Interviewer: We start with an antibody Fv against a DsrE/DsrF/DrsH-like family protein from Bacteroidota.

Target: MKNILAGVILAFSFFSSYSQDTNQKIIIDVTSTNFKVYQSVLLTLKIMTKSHPNTQFDVIAYGEAVPMMMKNQSVVANKILKYKNNSNVTFTACEVSMSLFNIKREQLLDGVLTVENAIDDIVKKQEKGWGYIKSGG

Starting design: VH: QVQLVQSGAEVKKPGASVKVSCKASGYTFTDDLIHWVRQAPGQGLEWVGWIVPEEGAPFYAQKFRGRVTMTRDTSISTAYMELSRLRSDDTAVYYCARDDSSSRDFALDYWGRGTLVTVSS VL: QAVLTQPPSVSGAPGQRVTISCTGSSSNIGGGDSVHWYQQLPGTAPKLLIYGDNGRPSGVPDRFSGSKSGTSASLAITGLQAEDEADYYCQSWDFGLKQVVFGGGTQLTVL

The two are predicted to dock like this:
Amino acid sequence: MKNILAGVILAFSFFSSYSQDTNQKIIIDVTSTNFKVYQSVLLTLKIMTKSHPNTQFDVIAYGEAVPMMMKNQSVVANKILKYKNNSNVTFTACEVSMSLFNIKREQLLDGVLTVENAIDDIVKKQEKGWGYIKSGG
Amino acid sequence: QVQLVQSGAEVKKPGASVKVSCKASGYTFTDDLIHWVRQAPGQGLEWVGWIVPEEGAPFYAQKFRGRVTMTRDTSISTAYMELSRLRSDDTAVYYCARDDSSSRDFALDYWGRGTLVTVSS
Amino acid sequence: QAVLTQPPSVSGAPGQRVTISCTGSSSNIGGGDSVHWYQQLPGTAPKLLIYGDNGRPSGVPDRFSGSKSGTSASLAITGLQAEDEADYYCQSWDFGLKQVVFGGGTQLTVL
């Protein structure tokens, strides 16, 4: 048992080292209604995209945070739009949450993606090795 | 109208410390980075670092690590830069400048008038 | 030794066109990072002149223009005027150093 675990651990450490040199993938989970949280997320993206240019970021808004992604309601709309052509940054809204709040896709900012269920998408991404940051506190 | 108002000129001896202030107005202080940039007499611009006002998290140019401390007081919308163990070659005008977070780039869109720090024996 | 290299000085007569070069490397301009330009009039703080390679802030005349190609950027000033006499700095982000970097500055003299 111990000798088998030692061999597996060494192999995993080797692959982890190579993986860190190529790119990372990070989920930013947003459920807050606090506008300061949205501003903090966008400032974090600005800093991290410059310090980690090969890292992918997916900002996922669900529950009552979907207005973060909306054309006429988002306090960070202009900042989100600056990432429209950046392949390493995506903004995603939850379709379940949109349905609950009677929000249509046409009300989302240009370039905002949707997923059917944000919680399910977050779990699946974490299983694929994405890092996870909960924004809001 | 965005303004960055800096503290007045300082004269210091080698080995002392100096703390420069930068009071911001005309925008939400916690939304944008504050950078510090210095300029020695007759010389170019040199980046010292920035502070994230919401978190109080600083980031320093390698040259200044270990001698510079950047802080802020959000209740009065003021950023601070402290430089310790001063040398004669730290004589410079020290500027604060706003980094408008509506841009993806570190573009310094508003500057203070600068604070002259003179280090002489 | 500045990370971004600029000529120390340039000059031109009123009405002429001048250019100021800013040469970087693959770790900054060449890696796709934006270039910003600042004008510093004598005895004053720098002022943002060009952002994002070629954008002009409100109040900056269209005779100022920026461009970028490869590892270099250029500031062009057309219709040169006496009030353009100033120091000009380019600025970018360096991905290797993880720092904001400035050019050494260019003194523009209007003859």
């Amino acid at each position: 048992m111990k000798n088998i675990l030692a061999g597996v651990i060494l192999a995993f450490s080797f692959f982890s080292s190579y993986s860190q040199d190529t790119n990372q993938k990070i989920i930013i989970d947003v459920t807050s209604t606090n506008f300061k949280v949205y501003q903090s997320v966008l400032l974090t993206l600005k800093i991290m995209t410059k310090s980690h240019p090969n890292t992918q970021f997916d900002v996922i808004a669900y529950g009552e945070a979907v207005p973060m992604m909306m054309k006429n309601q988002s306090v960070v709309a202009n900042k989100i739009l600056k990432y429209k052509n950046n392949s390493n940054v995506t903004f995603t809204a939850c379709e379940v949450s949109m349905s609950l709040f009677n929000i249509k896709r046409e009300q989302l900012l240009d370039g905002v993606l949707t997923v059917e269920n944000a919680i399910d998408d977050i779990v699946k991404k974490q299983e694929k090795g994405w890092g996870y940051i909960k924004s809001g506190g | 109208q965005v303004q960055l108002v800096q503290s007045g000129a300082e004269v210091k001896k080698p080995g002392a410390s100096v703390k420069v202030s930068c009071k911001a107005s005309g925008y939400t202080f916690t939304d944008d980075l504050i950078h510090w940039v210095r300029q020695a007499p007759g010389q170019g611009l040199e980046w010292v670092g920035w502070i994230v006002p919401e978190e109080g998290a600083p980031f320093y140019a390698q040259k200044f690590r270990g001698r510079v401390t950047m802080t802020r007081d959000t209740s009065i919308s003021t950023a601070y830069m402290e430089l310790s163990r001063l040398r004669s070659d730290d004589t410079a005008v020290y500027y604060c400048a706003r980094d408008d977070s509506s841009s993806r780039d570190f573009a310094l869109d508003y500057w203070g008038r600068g604070t002259l720090v003179t280090v002489s024996s | 030794q500045a990370v971004l290299t600029q000529p120390p000085s340039v000059s031109g007569a009123p009405g002429q066109r001048v250019t100021i070069s800013c040469t970087g490397s693959s770790s900054n301009i060449g890696g796709g990072d934006s270039v910003h330009w600042y004008q510093q009039l004598p005895g004053t703080a720098p002022k943002l002149l060009i952002y994002g390679d070629n954008g002009r802030p409100s109040g900056v005349p269209d005779r100022f223009s920026g461009s970028k190609s490869g590892t270099s950027a250029s500031l062009a000033i057309t219709g040169l005027q006496a009030e353009d006499e100033a120091d000009y700095y380019c600025q970018s982000w360096d991905f290797g150093l993880k720092q904001v970097v400035f050019g050494g500055g260019t003194q523009l003299t209007v003859l």

How does it sit?

Designer: All structures and binding effects here come from prediction rather than measurement. Residues are numbered sequentially along each chain.

Heavy CDR-H3 lies against a helical, lysine-rich surface. Target Lys46 forms a salt bridge with heavy Asp99 and hydrogen bonds with the backbones of heavy Asp100, Ser103 and Asp105. Target Lys50 pairs with heavy Asp105 and light Asp33, and rests against heavy Phe106 and light Trp93. Heavy Leu33 and Trp50 cover target Leu43 and Ile47, respectively.

Interviewer: What does heavy Phe106Val do?

Designer: It is strongly disfavored by the calculation. The CDR-H3 ring lies against target Lys46 and Lys50, and with valine no reliable binding arrangement emerges. In this background, the smaller side chain may cover too little of the lysines' hydrocarbon stems. The start remains the running best.

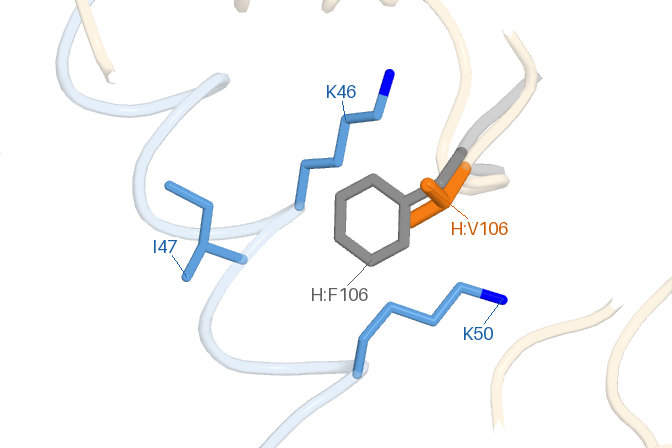
Heavy Phe106Val is laid onto the earlier pose near target Lys46, Ile47 and Lys50, with the old side chain gray, the new one orange and target residues blue. Only one of the repeated predictions is pictured each time, with dashes for its possible hydrogen bonds; the text follows the consensus of the predictions, so the two can differ.

Interviewer: And heavy Asp32Tyr + heavy Glu54Gly + light Gly55Glu?

Designer: This variant is favored by the calculation and becomes the running best. Heavy Glu54 in CDR-H2 only grazes target Lys36, and glycine gives that up. Heavy position 32 in CDR-H1 and light position 55 in CDR-L2 have no lasting contact before or after, while light Lys98 newly meets target Ser51. These contacts explain little, and no single replacement can take the credit.

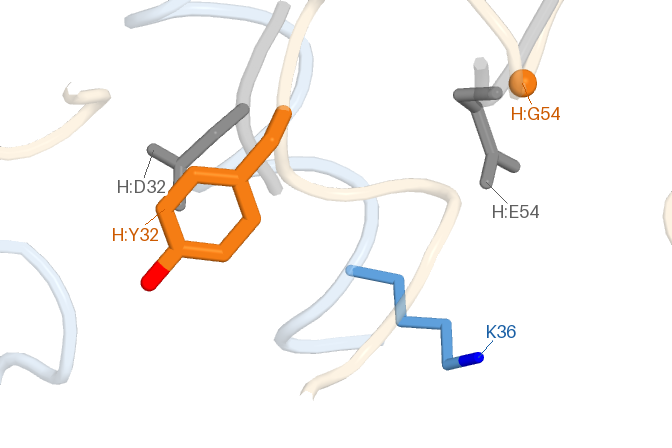
Heavy Glu54Gly and Asp32Tyr are shown with target Lys36.

Interviewer: How does heavy Ser101Pro + heavy Phe106Asp + light Phe95Arg compare?

Designer: The calculation strongly disfavors it. In the running best, heavy Ser101 brushes target Lys46 and Lys79, and the two phenylalanines together cover target Lys46, Lys50 and Pro53. The variant cannot be placed with confidence. Trading rings for charges could be responsible, as could constraining CDR-H3 with proline.

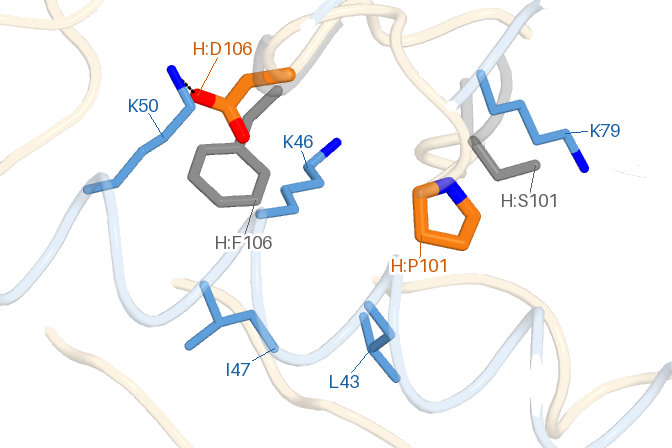
Heavy Phe106Asp and Ser101Pro appear with target Leu43, Lys46, Ile47, Lys50 and Lys79.

Interviewer: What about heavy Asp100Pro?

Designer: That is heavily disfavored. Heavy Asp100 hydrogen-bonds to target Lys46 through its backbone, and the proline variant has no dependable docking. Proline restricts backbone angles, so it may bend the loop away from the shape that receives this lysine.

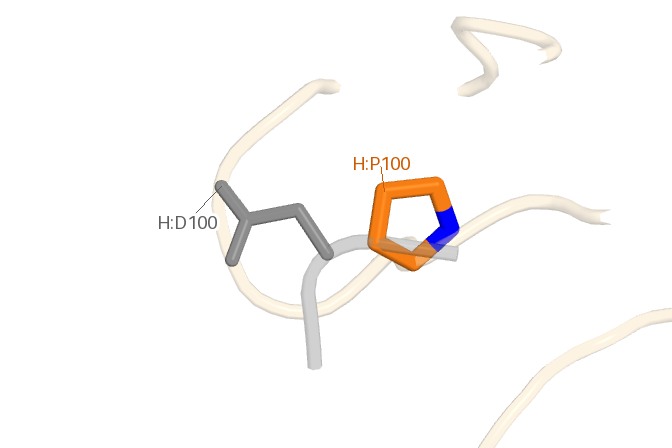
Heavy Asp100Pro is shown, with no target residue near enough to draw.

Interviewer: Where does heavy Arg104Tyr land?

Designer: It is disfavored by a wide margin. The arginine lies along target Lys82 and Tyr83, whereas tyrosine leaves the complex unresolved. A long, flexible side chain probably fits there in a way that a rigid ring cannot.

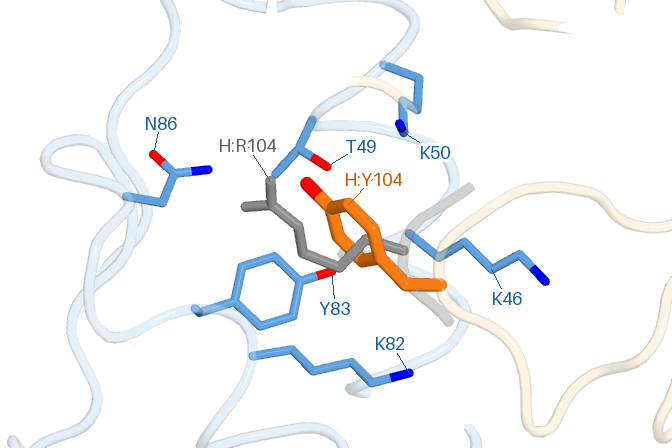
Heavy Arg104Tyr is drawn among target residues including Lys46, Lys50, Lys82 and Tyr83.

Interviewer: And heavy Ser103Tyr?

Designer: The calculation sharply disfavors it. The serine's backbone bonds to target Lys46, and with tyrosine no convincing complex forms. Tyrosine has the same backbone atoms, so its bulk is the likelier problem, perhaps crowding the turn.

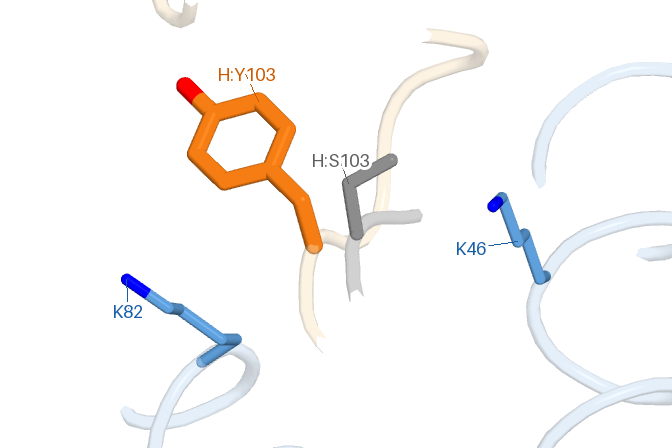
Heavy Ser103Tyr appears beside target Lys46 and Lys82.

Interviewer: What happens with heavy Asp105Asn?

Designer: It is strongly disfavored. The aspartate offers a backbone hydrogen bond to target Lys46 and a salt bridge to target Lys50; with asparagine, the binder's placement becomes uncertain. The two side chains are similar in size, which suggests that the negative charge matters here, for pairing or for loop shape.

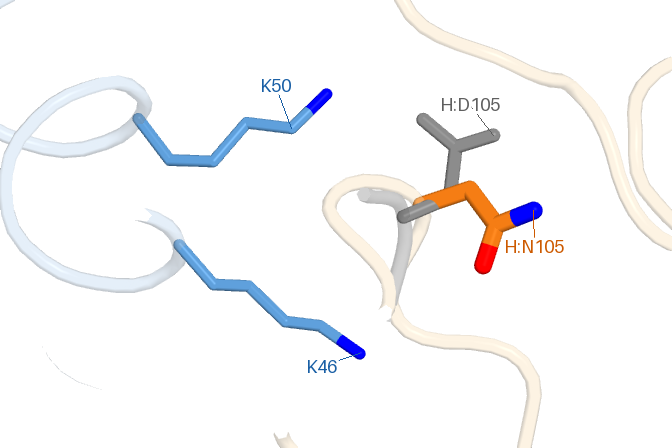
Heavy Asp105Asn is overlaid on the earlier pose with target Lys46 and Lys50.

Interviewer: How does heavy Ala107Tyr fare?

Designer: The calculation favors it, and it joins the running best. Neither alanine nor tyrosine at this CDR-H3 position keeps contact with the target, so the contacts do not explain the gain. The larger residue might support the loop from within the antibody.

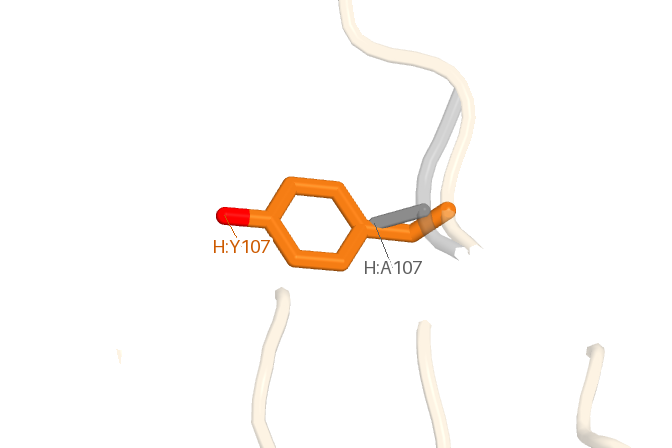
Heavy Ala107Tyr is shown with the old binder laid onto the new pose and no target residue close enough to draw.

Interviewer: What of heavy Asp31Phe + heavy Asp100Ala + heavy Ser103Ile?

Designer: This variant is disfavored, so the running best stands. Heavy Phe31 in CDR-H1 keeps the aspartate's contact with target Gln39 and adds target Lys36. Heavy Ala100 retains the backbone bond to target Lys46, while heavy Ile103 trades its own for packing against target Lys79, Lys82 and Tyr83.

The binder shifts, gaining backbone bonds from heavy Ser102 to target Lys46 and heavy Arg104 to target Lys50. However, that arginine leaves target Lys82 and Tyr83, and heavy Asp105 loses its salt bridge. The losses may outweigh the gains.

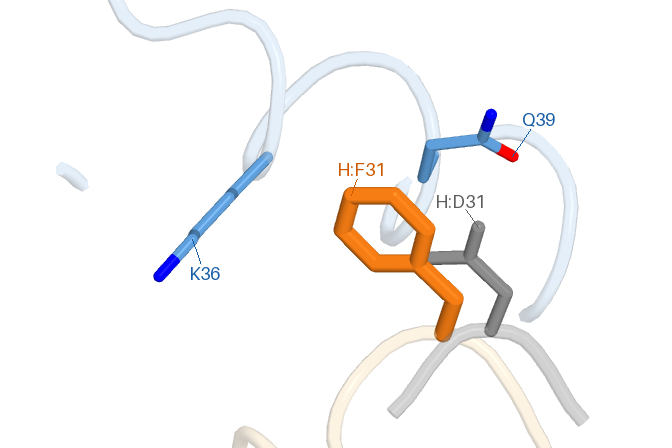
Heavy Asp31Phe is shown with target Lys36 and Gln39.

Interviewer: And heavy Glu55Gln + heavy Phe106Val?

Designer: The pair is favored by the calculation and is carried forward. Heavy Glu55 in CDR-H2 touches target Leu5 and hydrogen-bonds to target Ser40; glutamine keeps neither contact. Heavy Phe106 covers target Lys46, Ile47 and Lys50, while valine reaches only Lys50.

The binder repositions, so heavy Asp100 gains a salt bridge to target Lys79, and heavy Ser102 bonds to that lysine and rests on target Leu42. Packing by heavy Asp31 and Leu33 falls away, as does the heavy Asp105 salt bridge. The same valine is strongly disfavored in the starting design, so its effect seems to depend on the glutamine, the earlier replacements or the new pose.

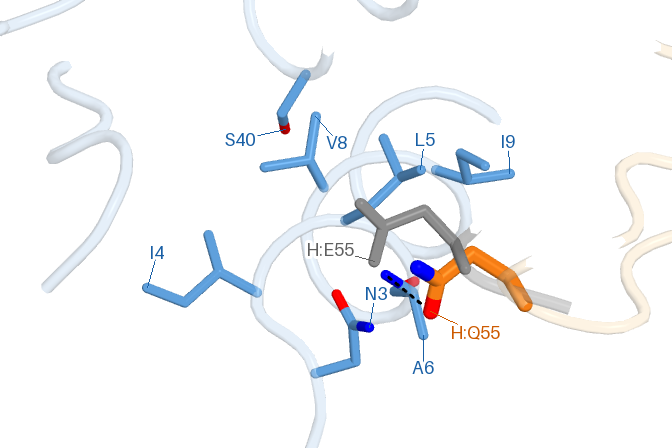
Heavy Glu55Gln is drawn with target residues including Leu5, Ile9 and Ser40.

Interviewer: What comes of heavy Leu33Trp + light Trp93Tyr?

Designer: The calculation disfavors it heavily. Heavy Leu33 now only skims target Leu43, but light Trp93 in CDR-L3 both lies against target Lys50 and hydrogen-bonds to its backbone. The variant finds no reliable position. Tyrosine may miss that bond's geometry, or the new tryptophan may be too large.

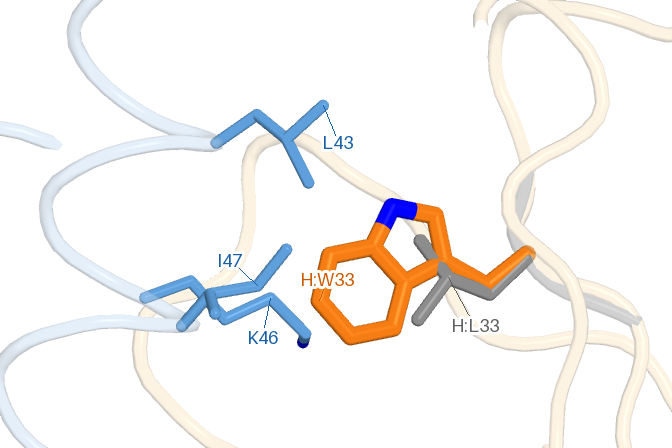
Heavy Leu33Trp is laid onto the earlier pose near target Leu43, Lys46 and Ile47.

Interviewer: And light Trp93Arg alone?

Designer: It is strongly disfavored. The ring's packing and hydrogen bond at target Lys50 give way to an uncertain complex. Arginine can donate hydrogen bonds, but it lacks the broad aromatic face, and its positive charge probably suits the neighboring lysines poorly.

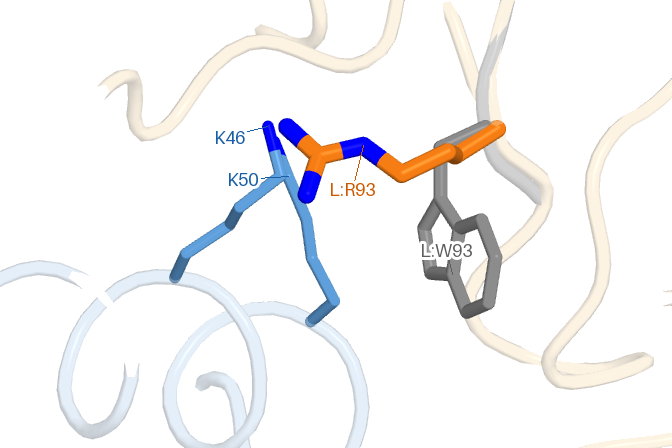
Light Trp93Arg is superimposed on the earlier pose with target Lys46 and Lys50.

Interviewer: How about heavy Asp99Glu?

Designer: That replacement is sharply disfavored. Aspartate forms a salt bridge with target Lys46, and glutamate yields no trustworthy arrangement despite having the same charge. The extra methylene presumably puts the carboxylate in the wrong place.

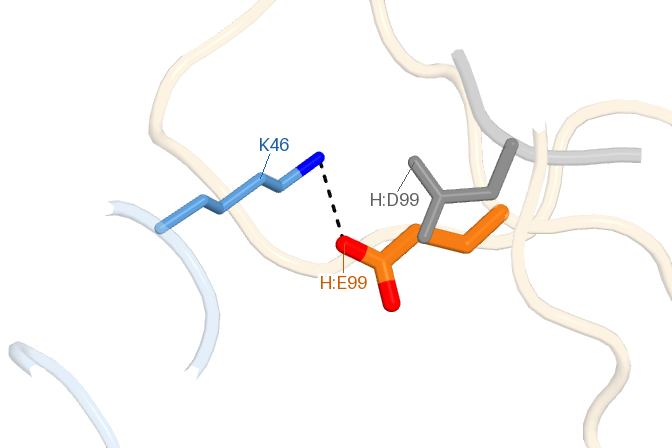
Heavy Asp99Glu appears with target Lys46.

Interviewer: What does heavy Ser101Asp give?

Designer: The calculation disfavors it by a large margin. Serine lightly touches target Leu42, Leu43 and Lys46, while aspartate packs against target Lys79 and forms a salt bridge with it. The binder moves, bringing heavy Leu33 onto target Leu43 and heavy Val52 onto target Ile47. But heavy Asp100 and Ser102 lose their bonds to target Lys79, and that serine leaves target Leu42. The new salt bridge appears to displace a better network.

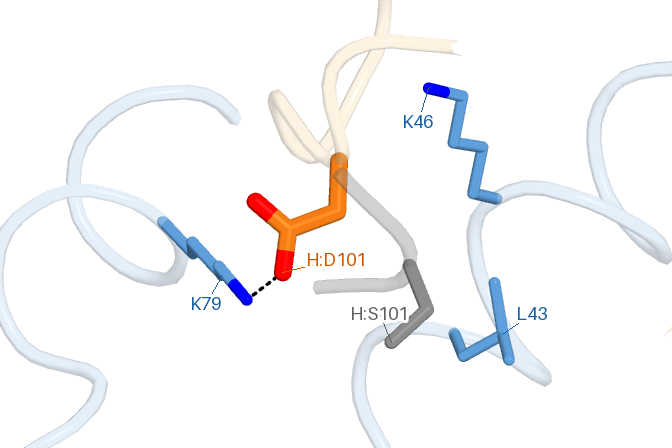
Heavy Ser101Asp is shown with target Leu43, Lys46 and Lys79.

Interviewer: And heavy Asp105Gln + light Trp93Asp?

Designer: Together they are strongly disfavored. The heavy aspartate's backbone holds target Lys46 and the light tryptophan holds target Lys50; with both replaced, no clear docking remains. An acid near the lysines apparently cannot make up for these losses, though the two effects cannot be separated.

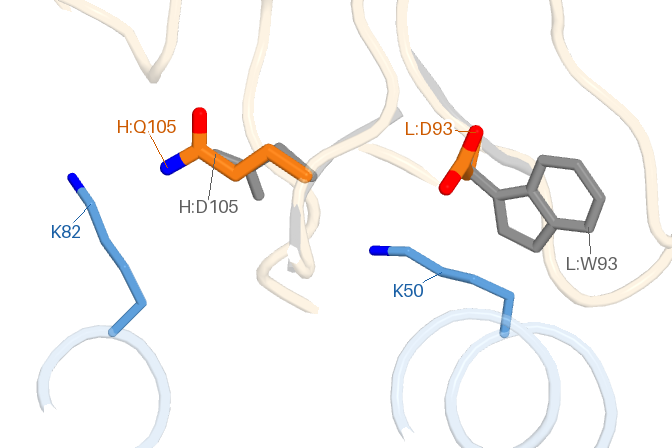
Light Trp93Asp and heavy Asp105Gln are laid onto the earlier pose with target Lys50 and Lys82.

Interviewer: How does heavy Leu33Met + heavy Asp105Gln compare?

Designer: It is heavily disfavored by the calculation. Beforehand, the leucine grazes target Leu43 and the aspartate's backbone bonds to target Lys46; afterward, the pose is unreliable. Heavy Asp105 has no salt bridge in the running best, so it may contribute loop shape or general charge, but methionine could share the blame.

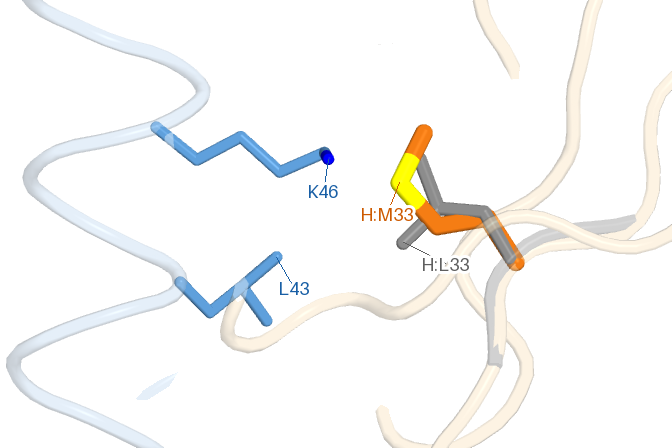
Heavy Leu33Met is overlaid on the earlier pose beside target Leu43 and Lys46.

Interviewer: What about heavy Asp99Pro?

Designer: The calculation strongly disfavors it. Proline removes the carboxylate that pairs with target Lys46, and no credible complex results. Together with the glutamate variant, this suggests that the position needs both aspartate's charge and its geometry.

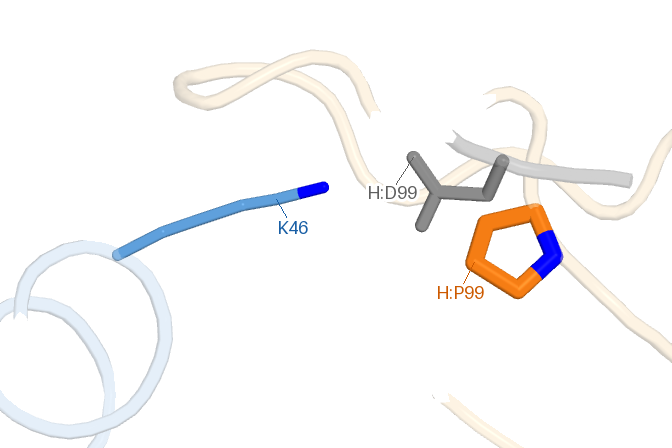
Heavy Asp99Pro is drawn with target Lys46.

Interviewer: Which design is best overall?

Designer: The one carrying heavy Asp32Tyr + heavy Glu54Gly + heavy Glu55Gln + heavy Phe106Val + heavy Ala107Tyr + light Gly55Glu. It is strongly favored over the start, and its interface is confidently predicted. In this model, light Glu55 forms a salt bridge with target Lys82, and heavy Asp31 hydrogen-bonds to target Gln39.

Final design: VH: QVQLVQSGAEVKKPGASVKVSCKASGYTFTDYLIHWVRQAPGQGLEWVGWIVPGQGAPFYAQKFRGRVTMTRDTSISTAYMELSRLRSDDTAVYYCARDDSSSRDVYLDYWGRGTLVTVSS VL: QAVLTQPPSVSGAPGQRVTISCTGSSSNIGGGDSVHWYQQLPGTAPKLLIYGDNERPSGVPDRFSGSKSGTSASLAITGLQAEDEADYYCQSWDFGLKQVVFGGGTQLTVL

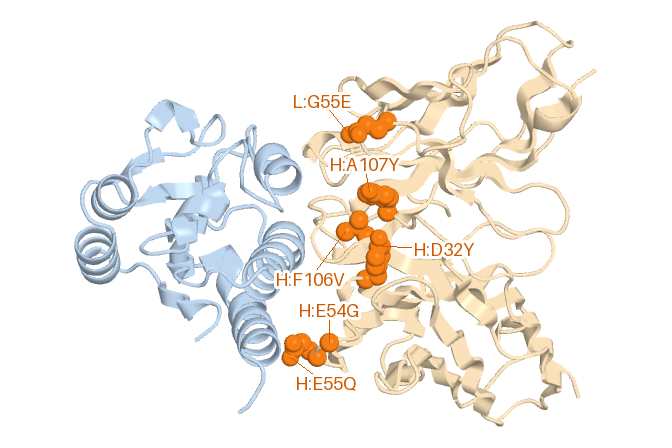
The whole final complex shows the target in pale blue and the binder in pale orange, with side chains that differ from the start as orange spheres.

Interviewer: What does this target want from a binder?

Designer: The predictions favor precisely placed acids and backbone groups around its lysines. Target Lys46 takes a short acid at heavy 99 and backbone bonds from heavy 100, 103 and 105, with serine preferred at 103 and aspartate at 105. Target Lys79 pairs with heavy Asp100 and Ser102. Target Lys50 takes light Asp33 and a nonpolar cover from light Trp93, light Phe95 and heavy 106, where the suitable size depends on context. Heavy Trp50 supplies a ring for target Ile47, and the flexible heavy Arg104 lies along target Lys82 and Tyr83.

The predictions argue against proline at heavy 99 or 100, a longer acid at heavy 99, a competing acid at heavy 101, tyrosine at heavy 103 or 104, and giving up light Trp93. The favored variants mostly alter residues at or beyond the rim of the interface, while preserving the bonds around target Lys46.